Side chains at the interface of a minibinder and a HicB antitoxin

A phenylalanine on a strand was the landmark of this binding site, with a pair of aspartates to one side and a glutamate-rich helix to the other. It belonged to the target, a bacterial HicB family antitoxin from a type II toxin-antitoxin system.

The target sequence was: MSTYRCKVLIEWDATDNVWVTTVPALDGLSTFGDTRDEAIAQTREAIAGYLEALAKEGLPAPARDATVELLELEVATA

The starting design was a minibinder of 77 residues: DRLENLKKRVLDKVKKILSSKKPLTPKLREDLSQLYDKVKKAKSDQQVGRAVAKFFQDSKDDDDNAKRAFALIIQAQ

Predicted complex (target, then binder):
Amino acid sequence: MSTYRCKVLIEWDATDNVWVTTVPALDGLSTFGDTRDEAIAQTREAIAGYLEALAKEGLPAPARDATVELLELEVATA
Amino acid sequence: DRLENLKKRVLDKVKKILSSKKPLTPKLREDLSQLYDKVKKAKSDQQVGRAVAKFFQDSKDDDDNAKRAFALIIQAQ
């Protein structure tokens, strides 16, 4: 048994009233849910299904996770 | 145009999957056709991503061809 670890961005979509996830390392793989917990569960299923399909096709998964950061900046304004 | 290039990559991949000789179930063909229509009408990268996510949620329990289609579409993005 092995585990896969990667960064997941989660954000609220106020237009459609859903939680949306994006997985930068997996070509922007995205899913959603009505609750935060549901969106996370759908993301686990999507990642697992994607990696399973790649393995069955003999296609490589990304070698490393995405390099992403969130920055906080202070900017002077008029 | 980044959106139009994204839509083209996804739409071309969906067409290729639908035209392949692999025997797709009628349900998977319908799910792929609905994905095609939603992506064609999409007005943002976010709407394209939502359509692909909906396709996965609708088709994930069908068979290995559904998971394969999902992976190929994700890679085309």
């Amino acid at each position: 048994m092995s585990t896969y670890r990667c960064k997941v961005l989660i954000e609220w979509d106020a237009t459609d009233n859903v939680w949306v996830t994006t997985v930068p390392a997996l070509d922007g793989l995205s899913t959603f849910g009505d609750t935060r917990d549901e969106a996370i569960a759908q993301t686990r299923e999507a990642i697992a299904g994607y990696l399973e399909a790649l393995a069955k096709e003999g296609l490589p998964a990304p070698a490393r996770d995405a390099t992403v950061e969130l920055l906080e900046l202070e900017v002077a304004t008029a | 145009d980044r959106l139009e290039n994204l839509k083209k990559r996804v739409l071309d991949k969906v067409k290729k999957i639908l035209s392949s000789k692999k025997p797709l179930t009628p349900k998977l063909r319908e799910d792929l056709s609905q994905l095609y229509d939603k992506v064609k009408k999409a007005k943002s990268d976010q709407q394209v991503g939502r359509a692909v996510a909906k396709f996965f949620q609708d088709s994930k329990d069908d068979d290995d061809n559904a998971k394969r289609a999902f992976a190929l579409i994700i890679q085309a993005q």

All structures and outcomes came from a model that predicted and rated the interface, and none was measured.

The binder met the target mainly through its third and fourth helices. Helix 3 ran from the target's D13 and D16, across the landmark F32, to Q42, E45 and A46. Helix 4 lay against the target's L29 and its helix as far as E57. Each variant was made from the best design so far, called the parent sequence, and was compared with it.

The first variant carried R68T. In helix 4, the binder's arginine had rested against the target's E57 and formed a salt bridge with it. Predicted affinity rose sharply, and this became the parent sequence. Threonine still touched E57, although the charge pair was gone. A compact side chain may have fitted this edge of the interface more easily than a long, flexible one.

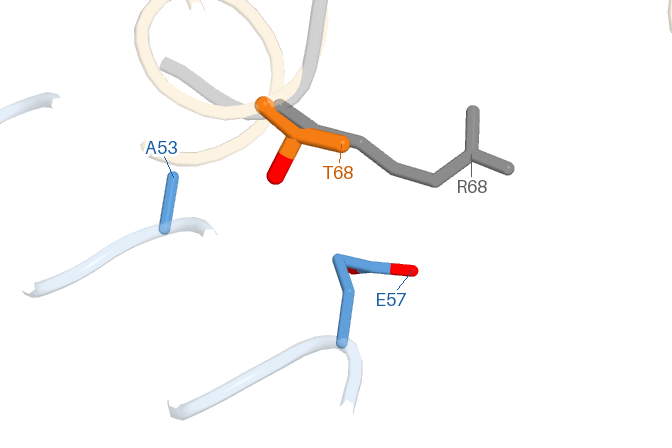
R68T beside the target's A53 and E57, with the old side chain in gray, the new one in orange and target residues in blue. Each close-up shows one of several predicted models, with close polar atoms joined by dashes; the text counts only contacts that most of the models share.

R50Y replaced a helix 3 arginine that had formed salt bridges with the target's D13 and D16 while leaning on F32. The variant ranked far worse and was dropped. Tyrosine kept only the contact with F32, which suggested that the pairing with the aspartates had been given up with nothing to compensate for it.

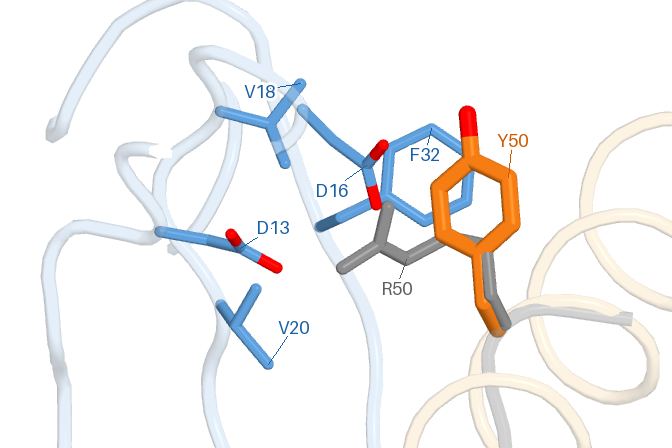
R50Y near the target's D13, D16, V18, V20 and F32.

A53Y changed the binder alanine that sat against the target's T31 and F32. It came out far behind in the prediction, and the parent sequence stayed. The model could not place the binder with confidence. An alanine in direct contact often marks a close approach between backbones, so there was probably no room for a ring.

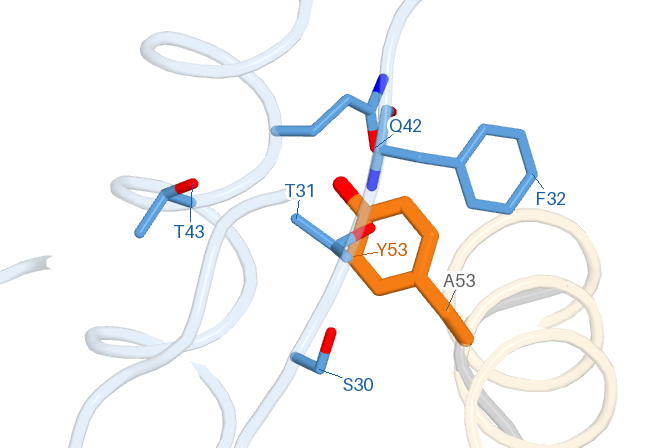
A53Y laid onto the parent sequence's pose, with the target's S30, T31, F32 and Q42.

Q57Y/K60Y/Q75K altered both contact helices. The binder's Q57 had hydrogen-bonded to the target's T31 and the backbone of F32, its K60 had paired with the target's E45, and its Q75 had touched the target's Y50. Predicted binding was greatly reduced, and none of the substitutions was kept. No reliable complex emerged. Losing the polar contacts of helix 3 was a plausible cause, but the three effects could not be separated.

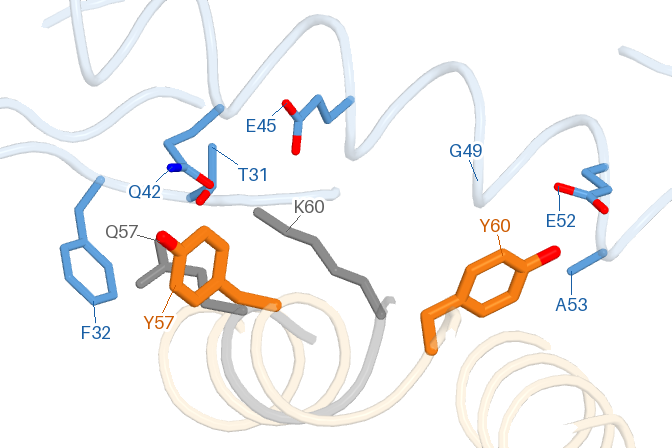
Q57Y and K60Y with the target's T31, F32, Q42 and E45.

Q75H changed only the helix 4 glutamine that lay on the target's Y50. This variant was inferior by the score and was set aside. Histidine formed a hydrogen bond to the target's D27 in place of that packing. Polar groups must shed water before they can pair, so the new bond may have been worth less than the contact it replaced.

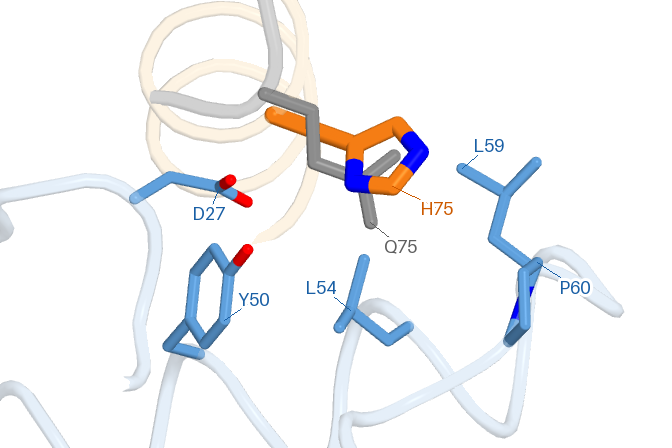
Q75H among the target's D27, Y50, L54 and L59.

In Q46Y/Q57V/K67H, the first substitution fell on binder Q46, which had bonded to the target's D13 in the starting design but had no steady partner in the parent sequence. Binder Q57 had bonded to the target's T31 and F32, and binder K67 had paired with the target's E52. Predicted affinity fell steeply, and the variant was discarded. Y46 gained a hydrogen bond to D13, but V57 kept only its packing on F32, and H67 merely grazed the target helix. The binder's D61 also came near the like-charged E45 of the target. The polar losses probably outweighed some added packing on the target's V20 and S30.

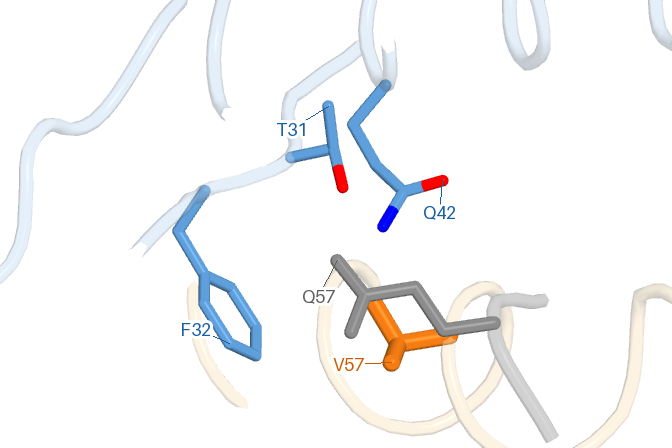
Q57V beside the target's T31, F32 and Q42.

A53S/T68R added a hydroxyl to the binder alanine facing the target's T31 and F32, and restored arginine where threonine had touched the target's E57. The pair ranked far worse and was not retained. Its binding geometry was uncertain. Because T68R undid a large gain, the result could not show whether serine was harmful on its own.

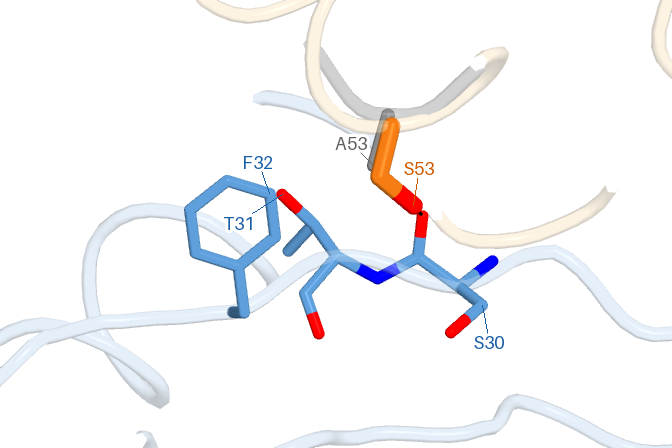
A53S facing the target's S30, T31 and F32.

A53L was a single substitution at the same binder alanine, against the target's T31 and F32. It was far inferior by the score, so alanine remained. As with tyrosine, the model found no convincing placement. Similar results from an aromatic and an aliphatic side chain pointed to size as the likely limit.

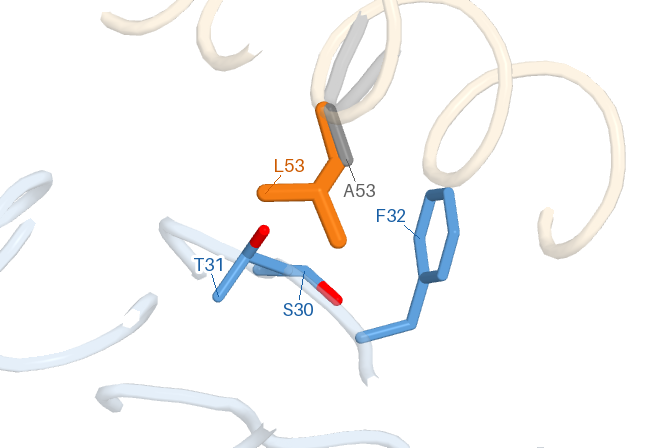
A53L laid onto the parent sequence's pose, with the target's S30, T31 and F32.

Q46K/R50A/A71M replaced the binder's unengaged Q46, its arginine bridging to the target's D13 and D16, and a helix 4 alanine resting on the target's Y50. Predicted binding was much reduced, and the parent sequence was kept. There was no dependable structure from which to read contacts. Alanine could hardly have reached the aspartates, which offered one explanation, though no substitution was isolated.

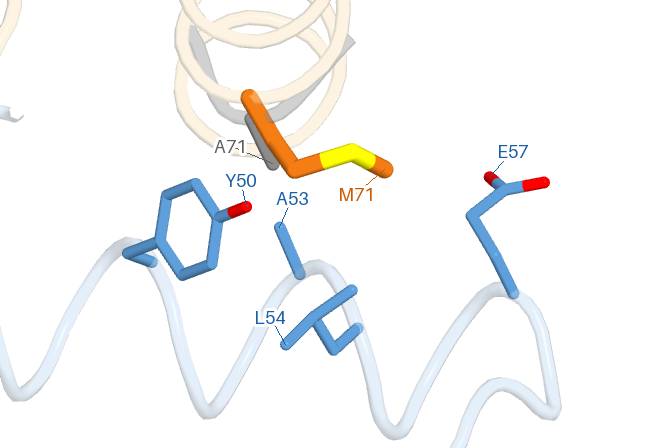
A71M with the target's Y50, A53, L54 and E57.

A71W put tryptophan in place of the binder alanine on the target's Y50. The variant finished far behind in the prediction and went no further. The model did not settle on an arrangement of the chains, perhaps because the broad, rigid indole could not fit against the target helix.

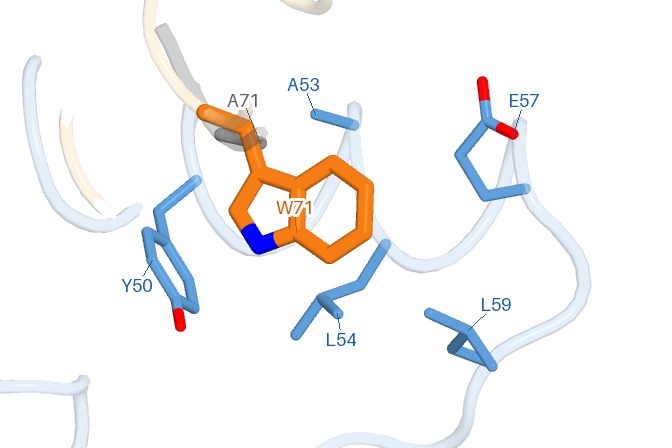
A71W near the target's Y50, A53, L54, E57 and L59.

K22R/R50A/F56Y involved a binder loop lysine that only brushed the target's E57, the arginine paired with the target's aspartates, and a phenylalanine lying on the target's E45 and A46. It ranked far worse and was rejected. Once more, a variant containing R50A could not be placed reliably. That was consistent with a need for a substantial side chain there, although the new hydroxyl at binder position 56 might also have mattered.

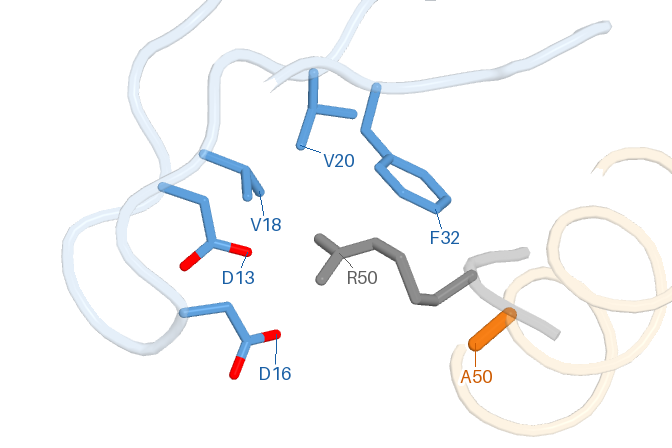
R50A opposite the target's D13, D16, V18, V20 and F32.

D64N neutralized a binder loop aspartate that had formed a salt bridge with the target's K56 while sitting near the negative E52. Predicted affinity fell a long way, and the aspartate stayed. The modelled complex was too uncertain to explain why. Attraction to K56 may have counted for more than repulsion from E52 in this parent sequence.

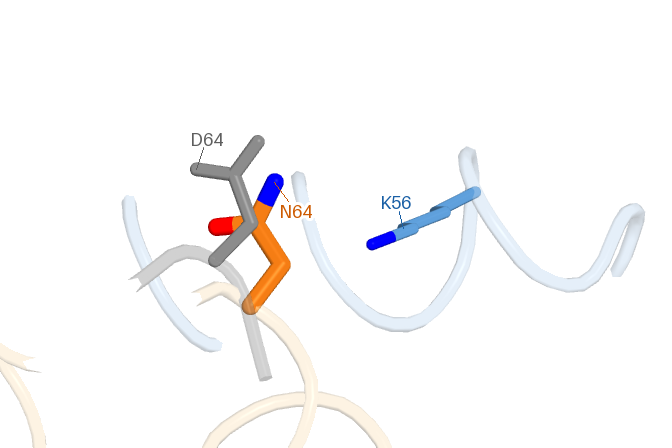
D64N beside the target's K56.

Q57R/A71M/I74V changed the binder glutamine bonded to the target's T31 and F32, the alanine on the target's Y50, and an isoleucine touching the target's L29 and Y50. This variant came out ahead in the prediction, and all three substitutions were carried forward. R57 preserved the glutamine's contacts and added a hydrogen bond to the target's Q42. M71 spread over the target's Y50, A53 and L54, while V74 kept the isoleucine's partners and also met D27. Elsewhere, binder F56 reached the target's G49, binder Q75 traded packing on the target's Y50 for a hydrogen bond, and binder D64 lost both its charge interactions. Extra hydrogen bonding and a flexible hydrophobic side chain were plausible benefits, but the credit belonged to the set.

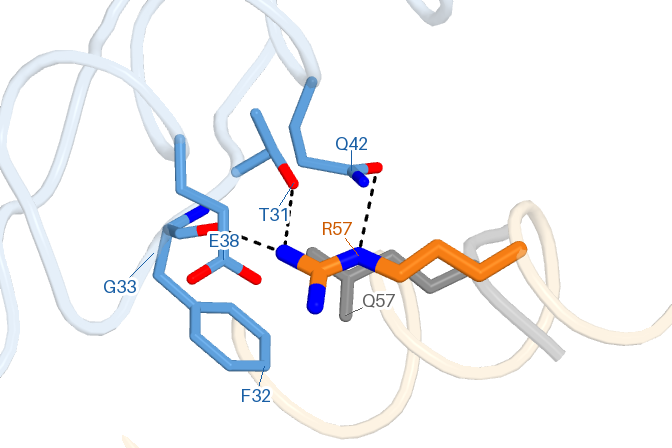
Q57R with the target's T31, F32, G33, E38 and Q42.

K41A/F70H replaced a helix 2 lysine with no lasting target contact and a helix 4 phenylalanine seated on the target's L29 and A46. Predicted binding was improved, making this the parent sequence. Yet A41 had no steady partner, H70 only skimmed L29, and binder Q75 lost its hydrogen bond to the target's Y50. The contacts did not explain the gain.

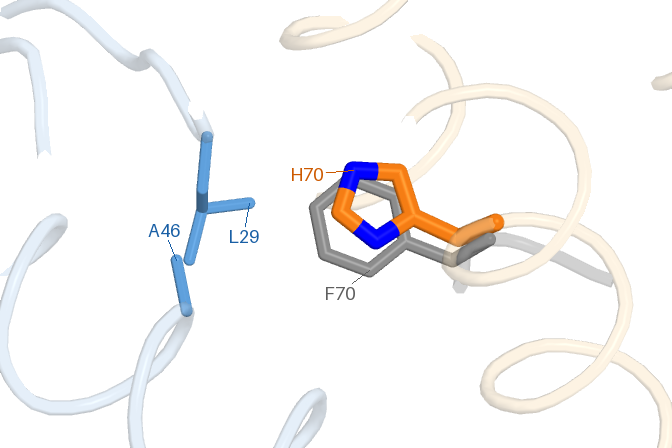
F70H near the target's L29 and A46.

D64N/K67N removed two binder charges. In this parent sequence, D64 lay against the target's K56 and near E52, while K67 touched the target's G49 and formed a salt bridge with E52. The variant ranked worse and was left behind. N64 made a backbone hydrogen bond to K56, and N67 stayed on G49 and hydrogen-bonded to E52. A neutral bond may have been a poor exchange for the salt bridge, though D64N alone had also been unfavorable earlier.

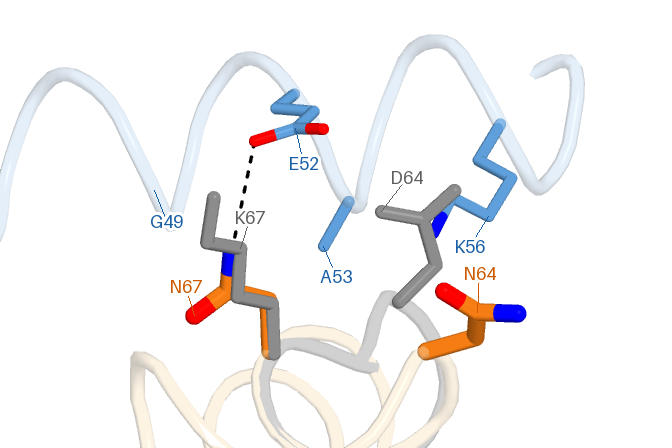
K67N and D64N along the target's G49, E52, A53 and K56.

R57Y/K67S/M71W replaced the binder arginine bonded to the target's T31, F32 and Q42, the lysine paired with the target's E52, and the methionine covering the target's Y50, A53 and L54. A large fall in predicted affinity left the parent sequence in place. The model gave no trustworthy arrangement. Both Y57 and W71 had appeared in earlier binders with the same result, suggesting that rigid rings suited these positions poorly, though the loss of lysine could have contributed.

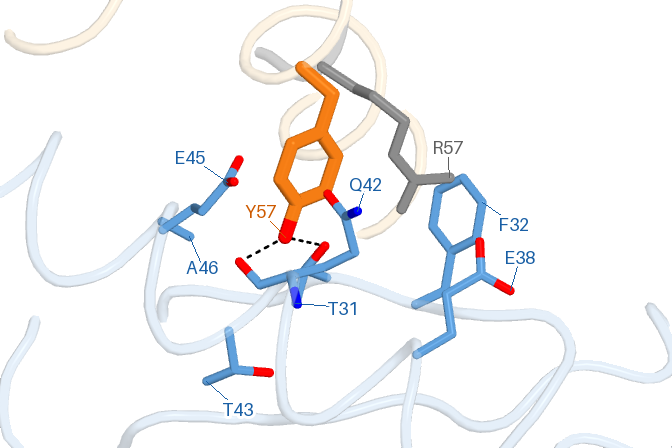
R57Y among the target's T31, F32, Q42, E45 and A46.

D64E/T68F/Q75K altered binder residues that rested on the target's K56, E57 and D27, respectively. It was inferior by the score and was not adopted. E64 had no steady contact, F68 still lay on E57, and K75 formed a salt bridge with D27. The new charge pair apparently did not make up for the lost loop contact or the added bulk at position 68.

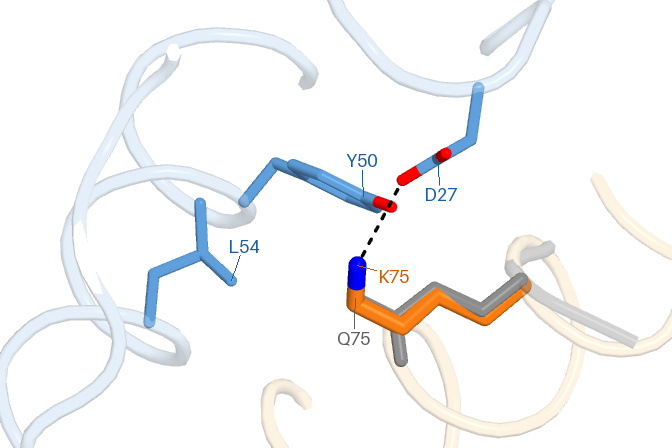
Q75K with the target's D27, Y50 and L54.

Q46N/R50Y/A69V changed two binder residues without steady target contacts, Q46 and A69, along with the arginine that bridged to the target's D13 and D16 and leaned on F32. Predicted affinity rose, and the substitutions were kept. N46 hydrogen-bonded to D13. The binder's new Y50 also bonded to D13 and packed against the target's D16, V18, V20 and F32, while V69 remained unengaged. R50Y alone had ranked far worse in an earlier parent sequence, where the ring touched only F32. Here its wider contacts probably compensated for the salt bridges, but whether the accompanying substitutions or the inherited ones allowed this was unresolved.

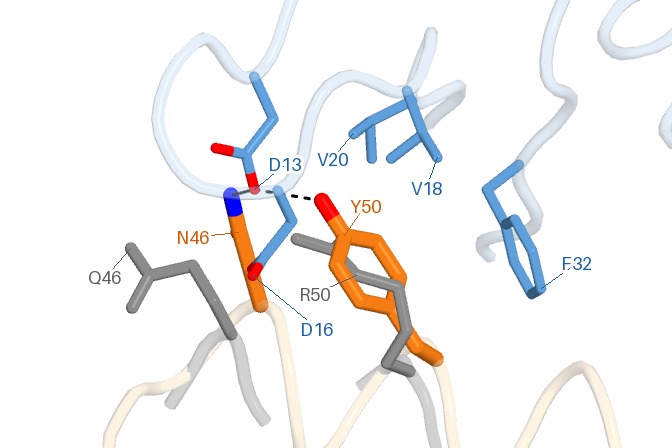
R50Y and Q46N with the target's D13, D16, V18, V20 and F32.

That variant, Q46N/R50Y/A69V added to K41A/Q57R/R68T/F70H/A71M/I74V, was the best overall. It ranked far better than the starting design, and its interface was predicted with confidence.

Its sequence was: DRLENLKKRVLDKVKKILSSKKPLTPKLREDLSQLYDKVKAAKSDNQVGYAVAKFFRDSKDDDDNAKTVHMLIVQAQ

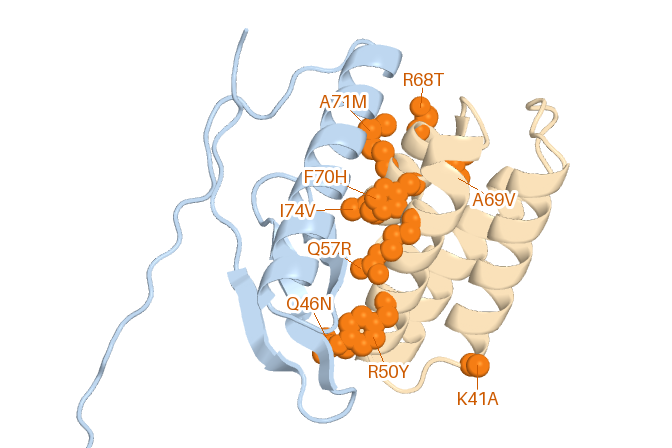
The whole final complex, with the target in pale blue, the binder in pale orange and side chains that differ from the start as orange spheres.

Along binder helix 3, the predictions favored a side chain at position 50 that engaged the target's aspartates. Arginine did so through salt bridges, while tyrosine served in the design where it joined N46 at D13 and also covered V18, V20 and F32. Alanine was preferred at binder position 53, close against the target strand. Position 57 suited a flexible hydrogen-bonding residue, arginine or glutamine, directed at the target's T31, F32 and Q42. The best design also retained F56 on the target helix and K60 opposite the target's E45, though neither was tested alone.

In the binder's loop and helix 4, the predictions favored aspartate at 64 near the target's K56, lysine at 67 against E52, and a compact threonine at 68 beside E57. Methionine at 71 and valine at 74 supplied hydrophobic packing around the target's Y50. The predictions argued against bulk at binder position 53 and tryptophan at 71 and, less directly, against alanine at 50, tyrosine or valine at 57, and loss of the charge at 67. They did not reward every salt bridge, and a substitution that ranked poorly in one parent sequence could still belong to a better design in another.